The target is an antiterminator Q family protein from Aeromonadaceae.

Target sequence: MNVKHLLQNWGNWSRCRIGTEYPPVALGMVDAVRWSQNSLDLTFTDEIALAVDRSVAELKNFEGEGRNLHYLLKHYYVSCYSCRYLSEVYNCRPDRISRELARAEMWVAARLHSDPLVRVA

Starting nanobody, numbered sequentially along the chain: QVQLQESGGGSVQAGGSLTLSCAASGYPFSLFNAGWFRQAPGKENEGVAAISPSGGSTTYADSVKGRFTISRDNAKDTVYLRMNSLKPEDTAIYYCASGDIYLESPDDVDYWGQGTQVTVSS

Computed backbone of the complex, before any changes:
Amino acid sequence: MNVKHLLQNWGNWSRCRIGTEYPPVALGMVDAVRWSQNSLDLTFTDEIALAVDRSVAELKNFEGEGRNLHYLLKHYYVSCYSCRYLSEVYNCRPDRISRELARAEMWVAARLHSDPLVRVA
Amino acid sequence: QVQLQESGGGSVQAGGSLTLSCAASGYPFSLFNAGWFRQAPGKENEGVAAISPSGGSTTYADSVKGRFTISRDNAKDTVYLRMNSLKPEDTAIYYCASGDIYLESPDDVDYWGQGTQVTVSS
């Protein structure tokens, strides 16, 4: 399972466990497909979810862009905001949002590489 | 650069009212929780109120429920704390906060303002 799929399941898991505020609904704020997905992959256990959650939390502690990347993952995967909307509120181009997401995803993937629980997910 | 700047502090008589404001800049404020914490002399920093990004969910410390109201205006990147029926024990430095807000865990707050003094005289 690639890191994007792990993070998608982590986002769904986060929304299901914790009452997440629905964002104000306007066209383009959220990715409607991702927002409507509430089911988890059958192999995505709570133990795997906690390992992903821990990796995302650890990103906040790295100097430089770590806190920004941490929140970008939460905005994208937990809140399901679209890249278009994120580029508007961060006042940048959508391709910059995509590049920073990829950077955060690679960091999480590298962190999870050494976790035996996640290798089977 | 993230900045949170409080205003509206001051002195007021017990039973009075005061409204604090906090202007945010340098980040997409509308996507983040916002809140207020306070620290009285010789006491630990304590959570007062928190508000979700849309304003649809609010949380208050028990000591201020029914007296204080948190609100936000995302068009102005501003969060407010309206304080009614003030008591001398409300005297503190009030801090604006943003990021992940847990009222019981001030050490987990990401972004802090500089603070504004509120003094309530008996």

All structures and binding outcomes here are predicted by computation rather than measured.

Q: What does Asp108Glu do in the binder's CDR3?

A: The modelled interaction stays about the same. The side chain lengthens and keeps its charge, but neither version of the binder has a reliable placement on the target.

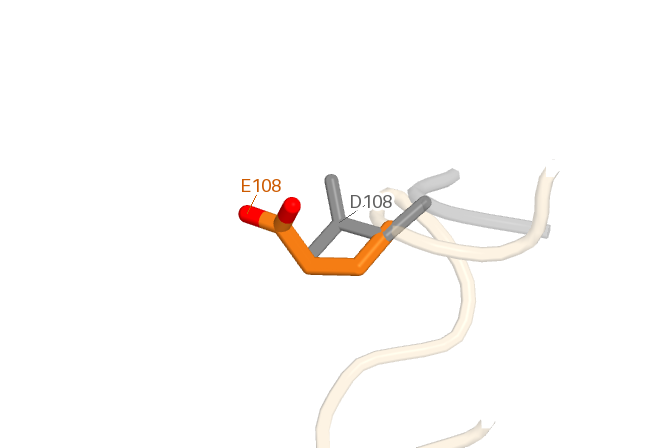
Asp108Glu, with the old side chain gray and the new one orange; target residues, blue in close-ups, are too distant to draw. The close-ups each come from a single predicted structure, whose polar contacts are dashed; some don't hold up in repeat predictions, and the text doesn't count them.

Q: What about Pro28Leu/Ser52Tyr/Ser54His, across CDR1 and CDR2?

A: The modelled interaction gets weaker. All three side chains grow, but with the binder's position still uncertain, no contact explains the loss.

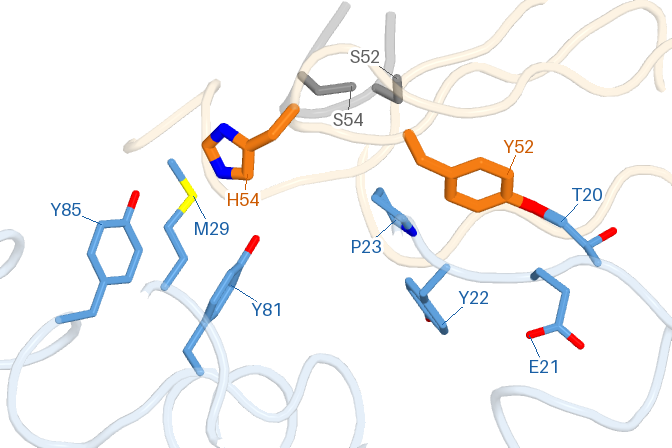
Ser52Tyr/Ser54His near target Glu21, Tyr22 and Tyr81.

Q: How does the CDR2 variant Ser52Tyr/Ser54Ala/Gly56Ile fare?

A: Predicted binding is essentially unchanged. The loop becomes more hydrophobic without settling on a definite site.

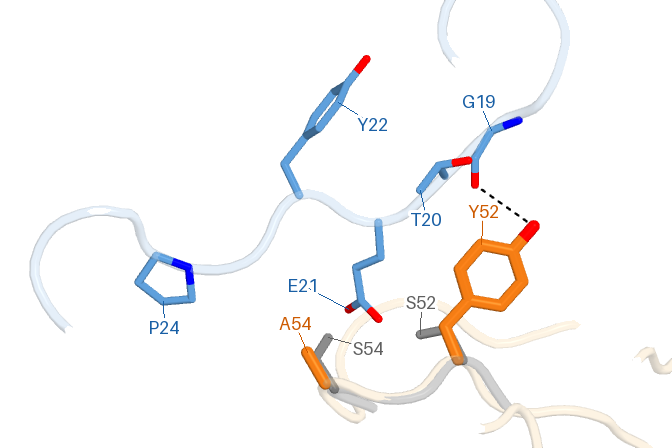
Ser52Tyr/Ser54Ala near target Glu21, Tyr22 and Pro24.

Q: What follows from Ser54Asn/Asp100Gly/Asp110Asn?

A: This variant weakens the modelled interaction. CDR3 gives up two negative charges, though without a dependable pose the cause is unclear.

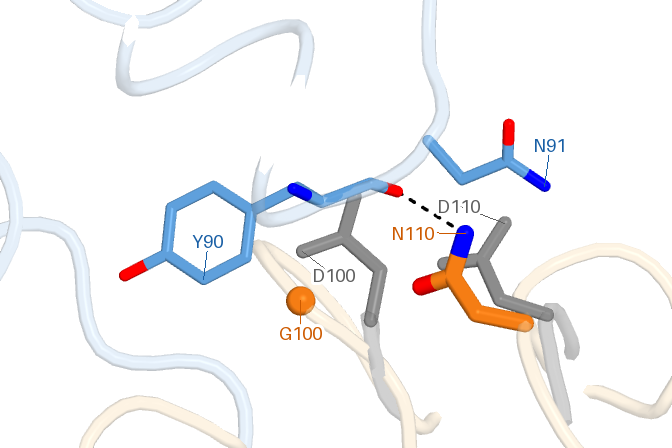
Asp100Gly/Asp110Asn near target Tyr90 and Asn91, with the old binder laid onto the new pose.

Q: And Ser52Tyr/Gly55Pro/Asp108Asn?

A: The modelled interaction holds roughly level. Proline should stiffen CDR2 and asparagine removes a CDR3 charge, yet the docking remains unresolved.

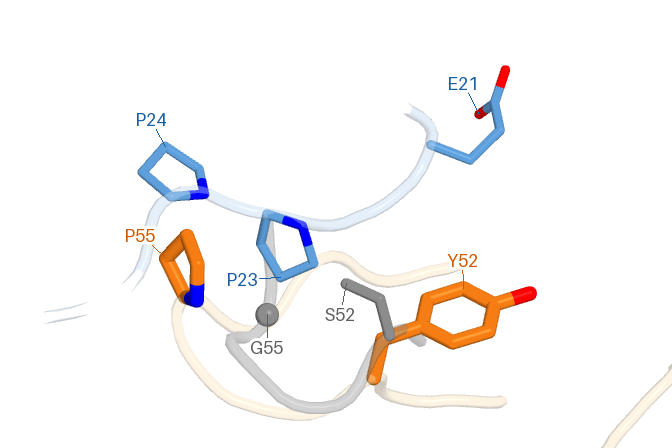
Ser52Tyr/Gly55Pro near target Glu21, Pro23 and Pro24.

Q: What does Gly56Tyr do on its own?

A: It makes little difference to predicted binding. An aromatic ring at this CDR2 position yields no trustworthy pose either.

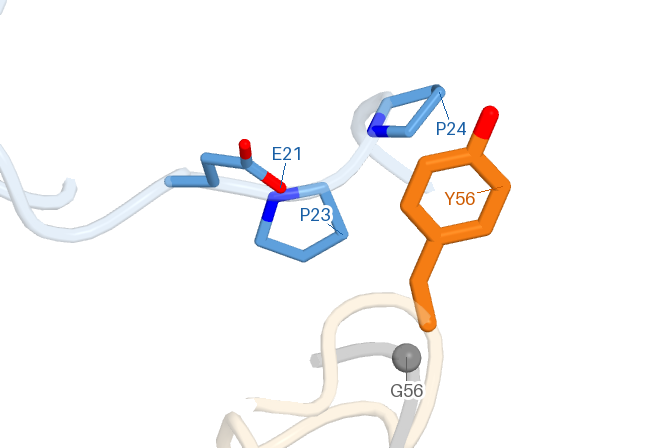
Gly56Tyr near target Glu21, Pro23 and Pro24.

Q: How does Ser54Asn/Asp100Asn/Tyr111Phe compare?

A: The modelled interaction is weaker, again with no contacts firm enough to interpret. Both variants that combine Ser54Asn with the loss of Asp100 do worse, so the two effects cannot be separated. The starting design remains the parent sequence.

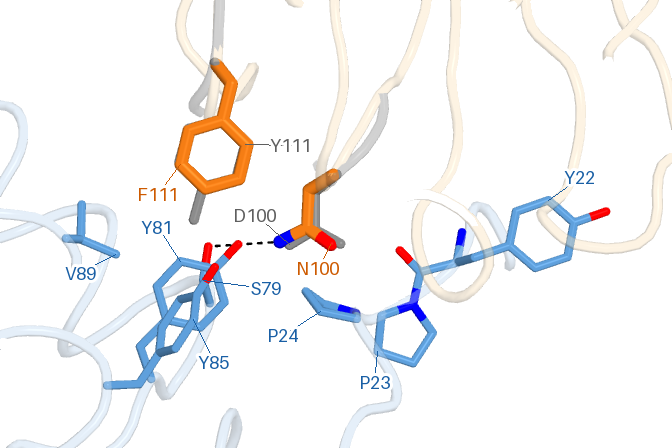
Asp100Asn/Tyr111Phe near target Tyr22, Tyr81 and Tyr85, with the old binder laid onto the new pose.

Q: What happens with Ser30Arg/Leu31Ile/Ser54Met?

A: The modelled interaction gets far stronger, and this variant becomes the parent sequence. The binder now takes a defined position. In CDR1, Ile31 packs against target His75, Tyr81, Tyr85 and Val89, while Arg30 grazes the last two. In CDR2, Met54 lies against target Pro24 and Met29.

Branched isoleucine and flexible methionine plausibly suit these largely nonpolar patches, but no substitution can be credited alone.

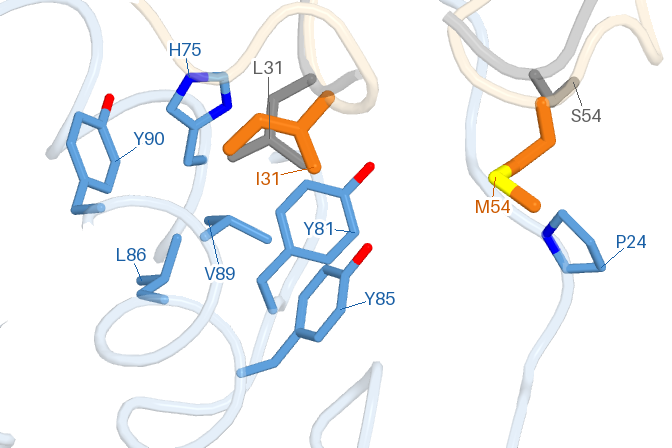
Leu31Ile/Ser54Met with target Pro24, His75, Tyr81, Tyr85 and Val89.

Q: What is the effect of Phe32Met in CDR1?

A: It makes the modelled interaction weaker. Phe32 rests against target Tyr71 and His75, whereas methionine keeps only Tyr71. A broad, flat ring probably spans these two helix residues better than a thin chain does, and phenylalanine stays.

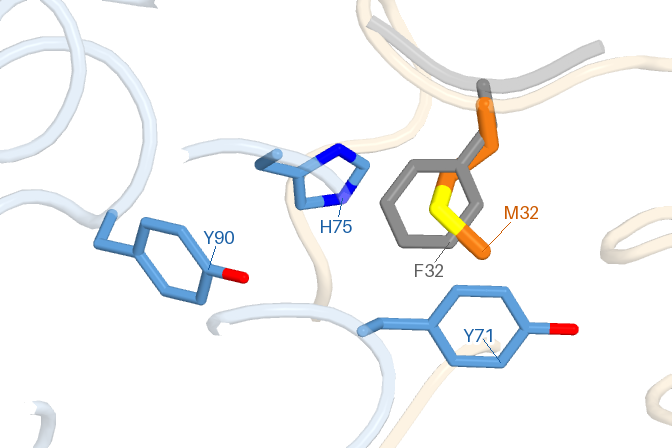
Phe32Met with target Tyr71, His75 and Tyr90.

Q: What about Tyr102Ser in CDR3?

A: Predicted binding hardly moves. Neither residue makes a consistent target contact at this stage, which may be why losing the ring matters so little. The parent sequence keeps its tyrosine.

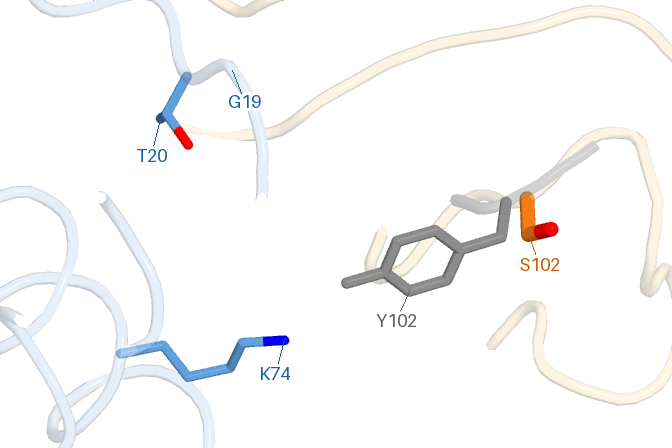
Tyr102Ser near target Gly19, Thr20 and Lys74.

Q: How does Ile31Val/Asn33Asp/Ser52His turn out?

A: The modelled interaction weakens, and the variant is dropped. Val31 keeps isoleucine's packing partners and adds a backbone hydrogen bond to target His75. Position 33 has no lasting contact before or after.

Ser52, however, packs against and hydrogen-bonds to target Glu21, and histidine does neither. Binder Asp110 also loses its packing against target Lys60. A small hydroxyl group may fit beside Glu21 better than a ring, though the three substitutions are not tested separately.

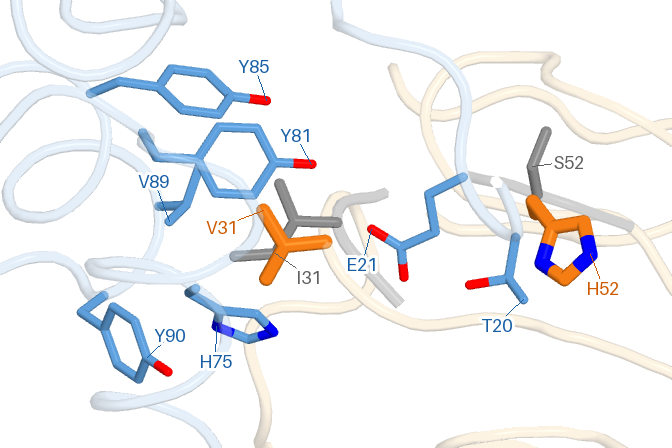
Ile31Val/Ser52His with target Glu21, His75, Tyr81 and Val89.

Q: What does Pro53Ser do in CDR2?

A: A stronger modelled interaction results, and the serine is carried forward. Proline only brushes target Glu21 and Tyr81, while serine hydrogen-bonds to Tyr81. Binder Ile31 also gains a backbone hydrogen bond to target His75 and packing against Tyr90, and binder Met54 reaches target Val30.

Serine offers a hydroxyl that proline lacks, and its freer backbone may help the neighboring residues settle.

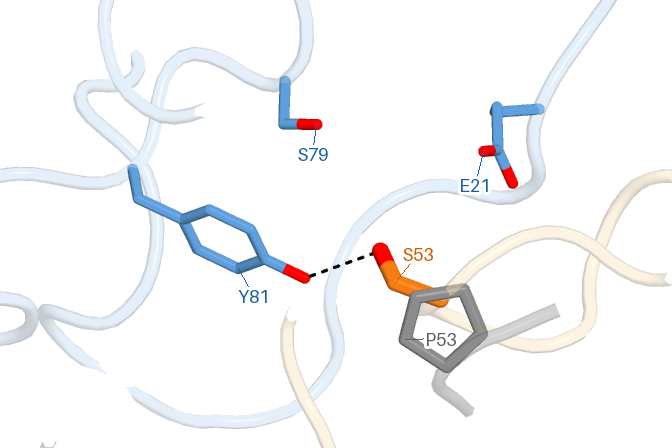
Pro53Ser with target Glu21, Ser79 and Tyr81.

Q: What comes of Ser57Ala/Ile101Val/Tyr111Met?

A: The modelled interaction gets stronger, making this the parent sequence. In CDR2, Ser57 only skims target Ile18 and Glu21, whereas alanine packs against both and against Gly19. Binder Thr59 gains a hydrogen bond to the Ile18 backbone, and binder Met54 adds target Trp35.

In CDR3, Val101 lightly touches Ile18, where isoleucine had no regular contact. Met111 gives up tyrosine's faint contacts with target Arg67 and Tyr71, and binder Asp110 stops packing against Arg67. Alanine's small methyl group may let CDR2 sit closer to the target loop, but its share of the gain is unknown.

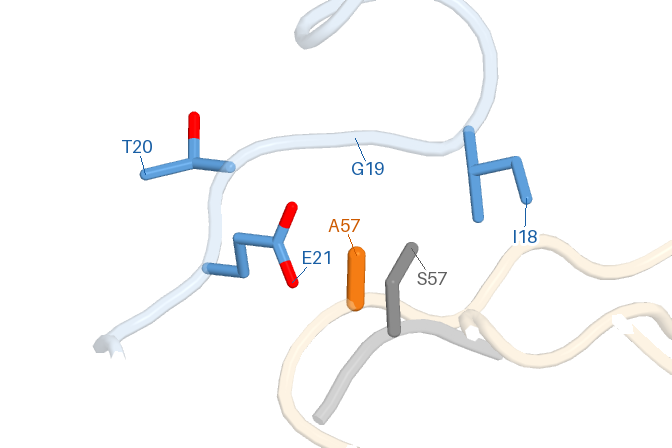
Ser57Ala with target Ile18, Gly19, Thr20 and Glu21.

Q: What happens with Pro28Gly in CDR1?

A: The modelled interaction becomes far weaker, so proline stays. Its ring packs against target Val89 and Tyr90, while glycine scarcely reaches Val89. Over in CDR2, Ala57 loses target Ile18 and Gly19, and Thr59 loses its hydrogen bond. Proline probably supplies both nonpolar surface and a rigidity that helps hold the whole pose.

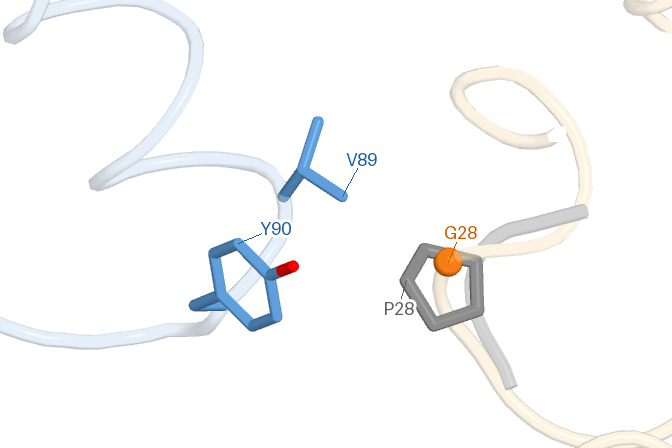
Pro28Gly with target Val89 and Tyr90.

Q: And Gly99Gln in CDR3?

A: It leaves the modelled interaction far weaker and is not kept. Gly99 just touches target Tyr71, and with glutamine the binder no longer has a reliable pose. There may be no room for a long side chain, or the loop may need glycine's flexibility.

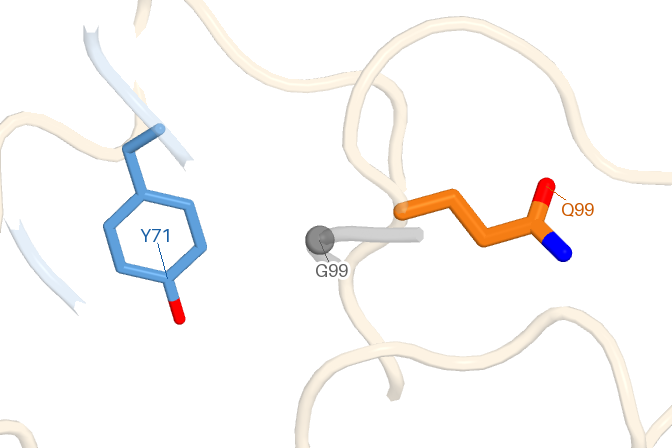
Gly99Gln with target Tyr71.

The best design overall carries Ser30Arg/Leu31Ile/Pro53Ser/Ser54Met/Ser57Ala/Ile101Val/Tyr111Met. Its modelled interaction is far stronger than the starting design's, and its interface is predicted with moderate confidence.

Final sequence: QVQLQESGGGSVQAGGSLTLSCAASGYPFRIFNAGWFRQAPGKENEGVAAISSMGGATTYADSVKGRFTISRDNAKDTVYLRMNSLKPEDTAIYYCASGDVYLESPDDVDMWGQGTQVTVSS

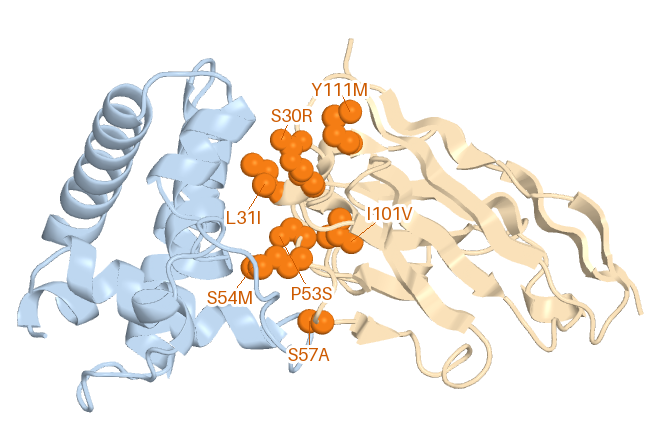
The final complex, with the target pale blue, the binder pale orange and side chains that differ from the start as orange spheres.

Q: What does this target want from a binder?

A: In CDR1, the predictions favor nonpolar side chains against the target's helices: rigid Pro28 on Val89 and Tyr90, branched Ile31 among His75, Tyr81, Val89 and Tyr90, and aromatic Phe32 across Tyr71 and His75. Binder Arg30 adds a hydrogen bond to target Tyr85.

In CDR2, they favor small residues around one long hydrophobic side chain. Ser52 and Ser53 hydrogen-bond to target Glu21 and Tyr81, while Ala57 and Thr59 lie along the target loop at Ile18. Met54 packs against target Pro24, Val30, Trp35, Ser79 and Tyr81.

In CDR3, the final model pairs acidic side chains with the target's positive charges: Asp100 with Lys60 and Lys74, Glu104 with Arg17, and Asp110 with Lys60 and Arg67. Binder Tyr102 now also contacts target Arg17 and Lys74. None of these acids is tested alone, so their individual value is inferred.

The predictions argue most strongly against glycine at binder position 28 and glutamine at 99, and also against trading the ring at 32 for methionine. Histidine at 52 and removal of the CDR3 acids at 100 and 110 deserve caution, though that evidence comes only from combined substitutions.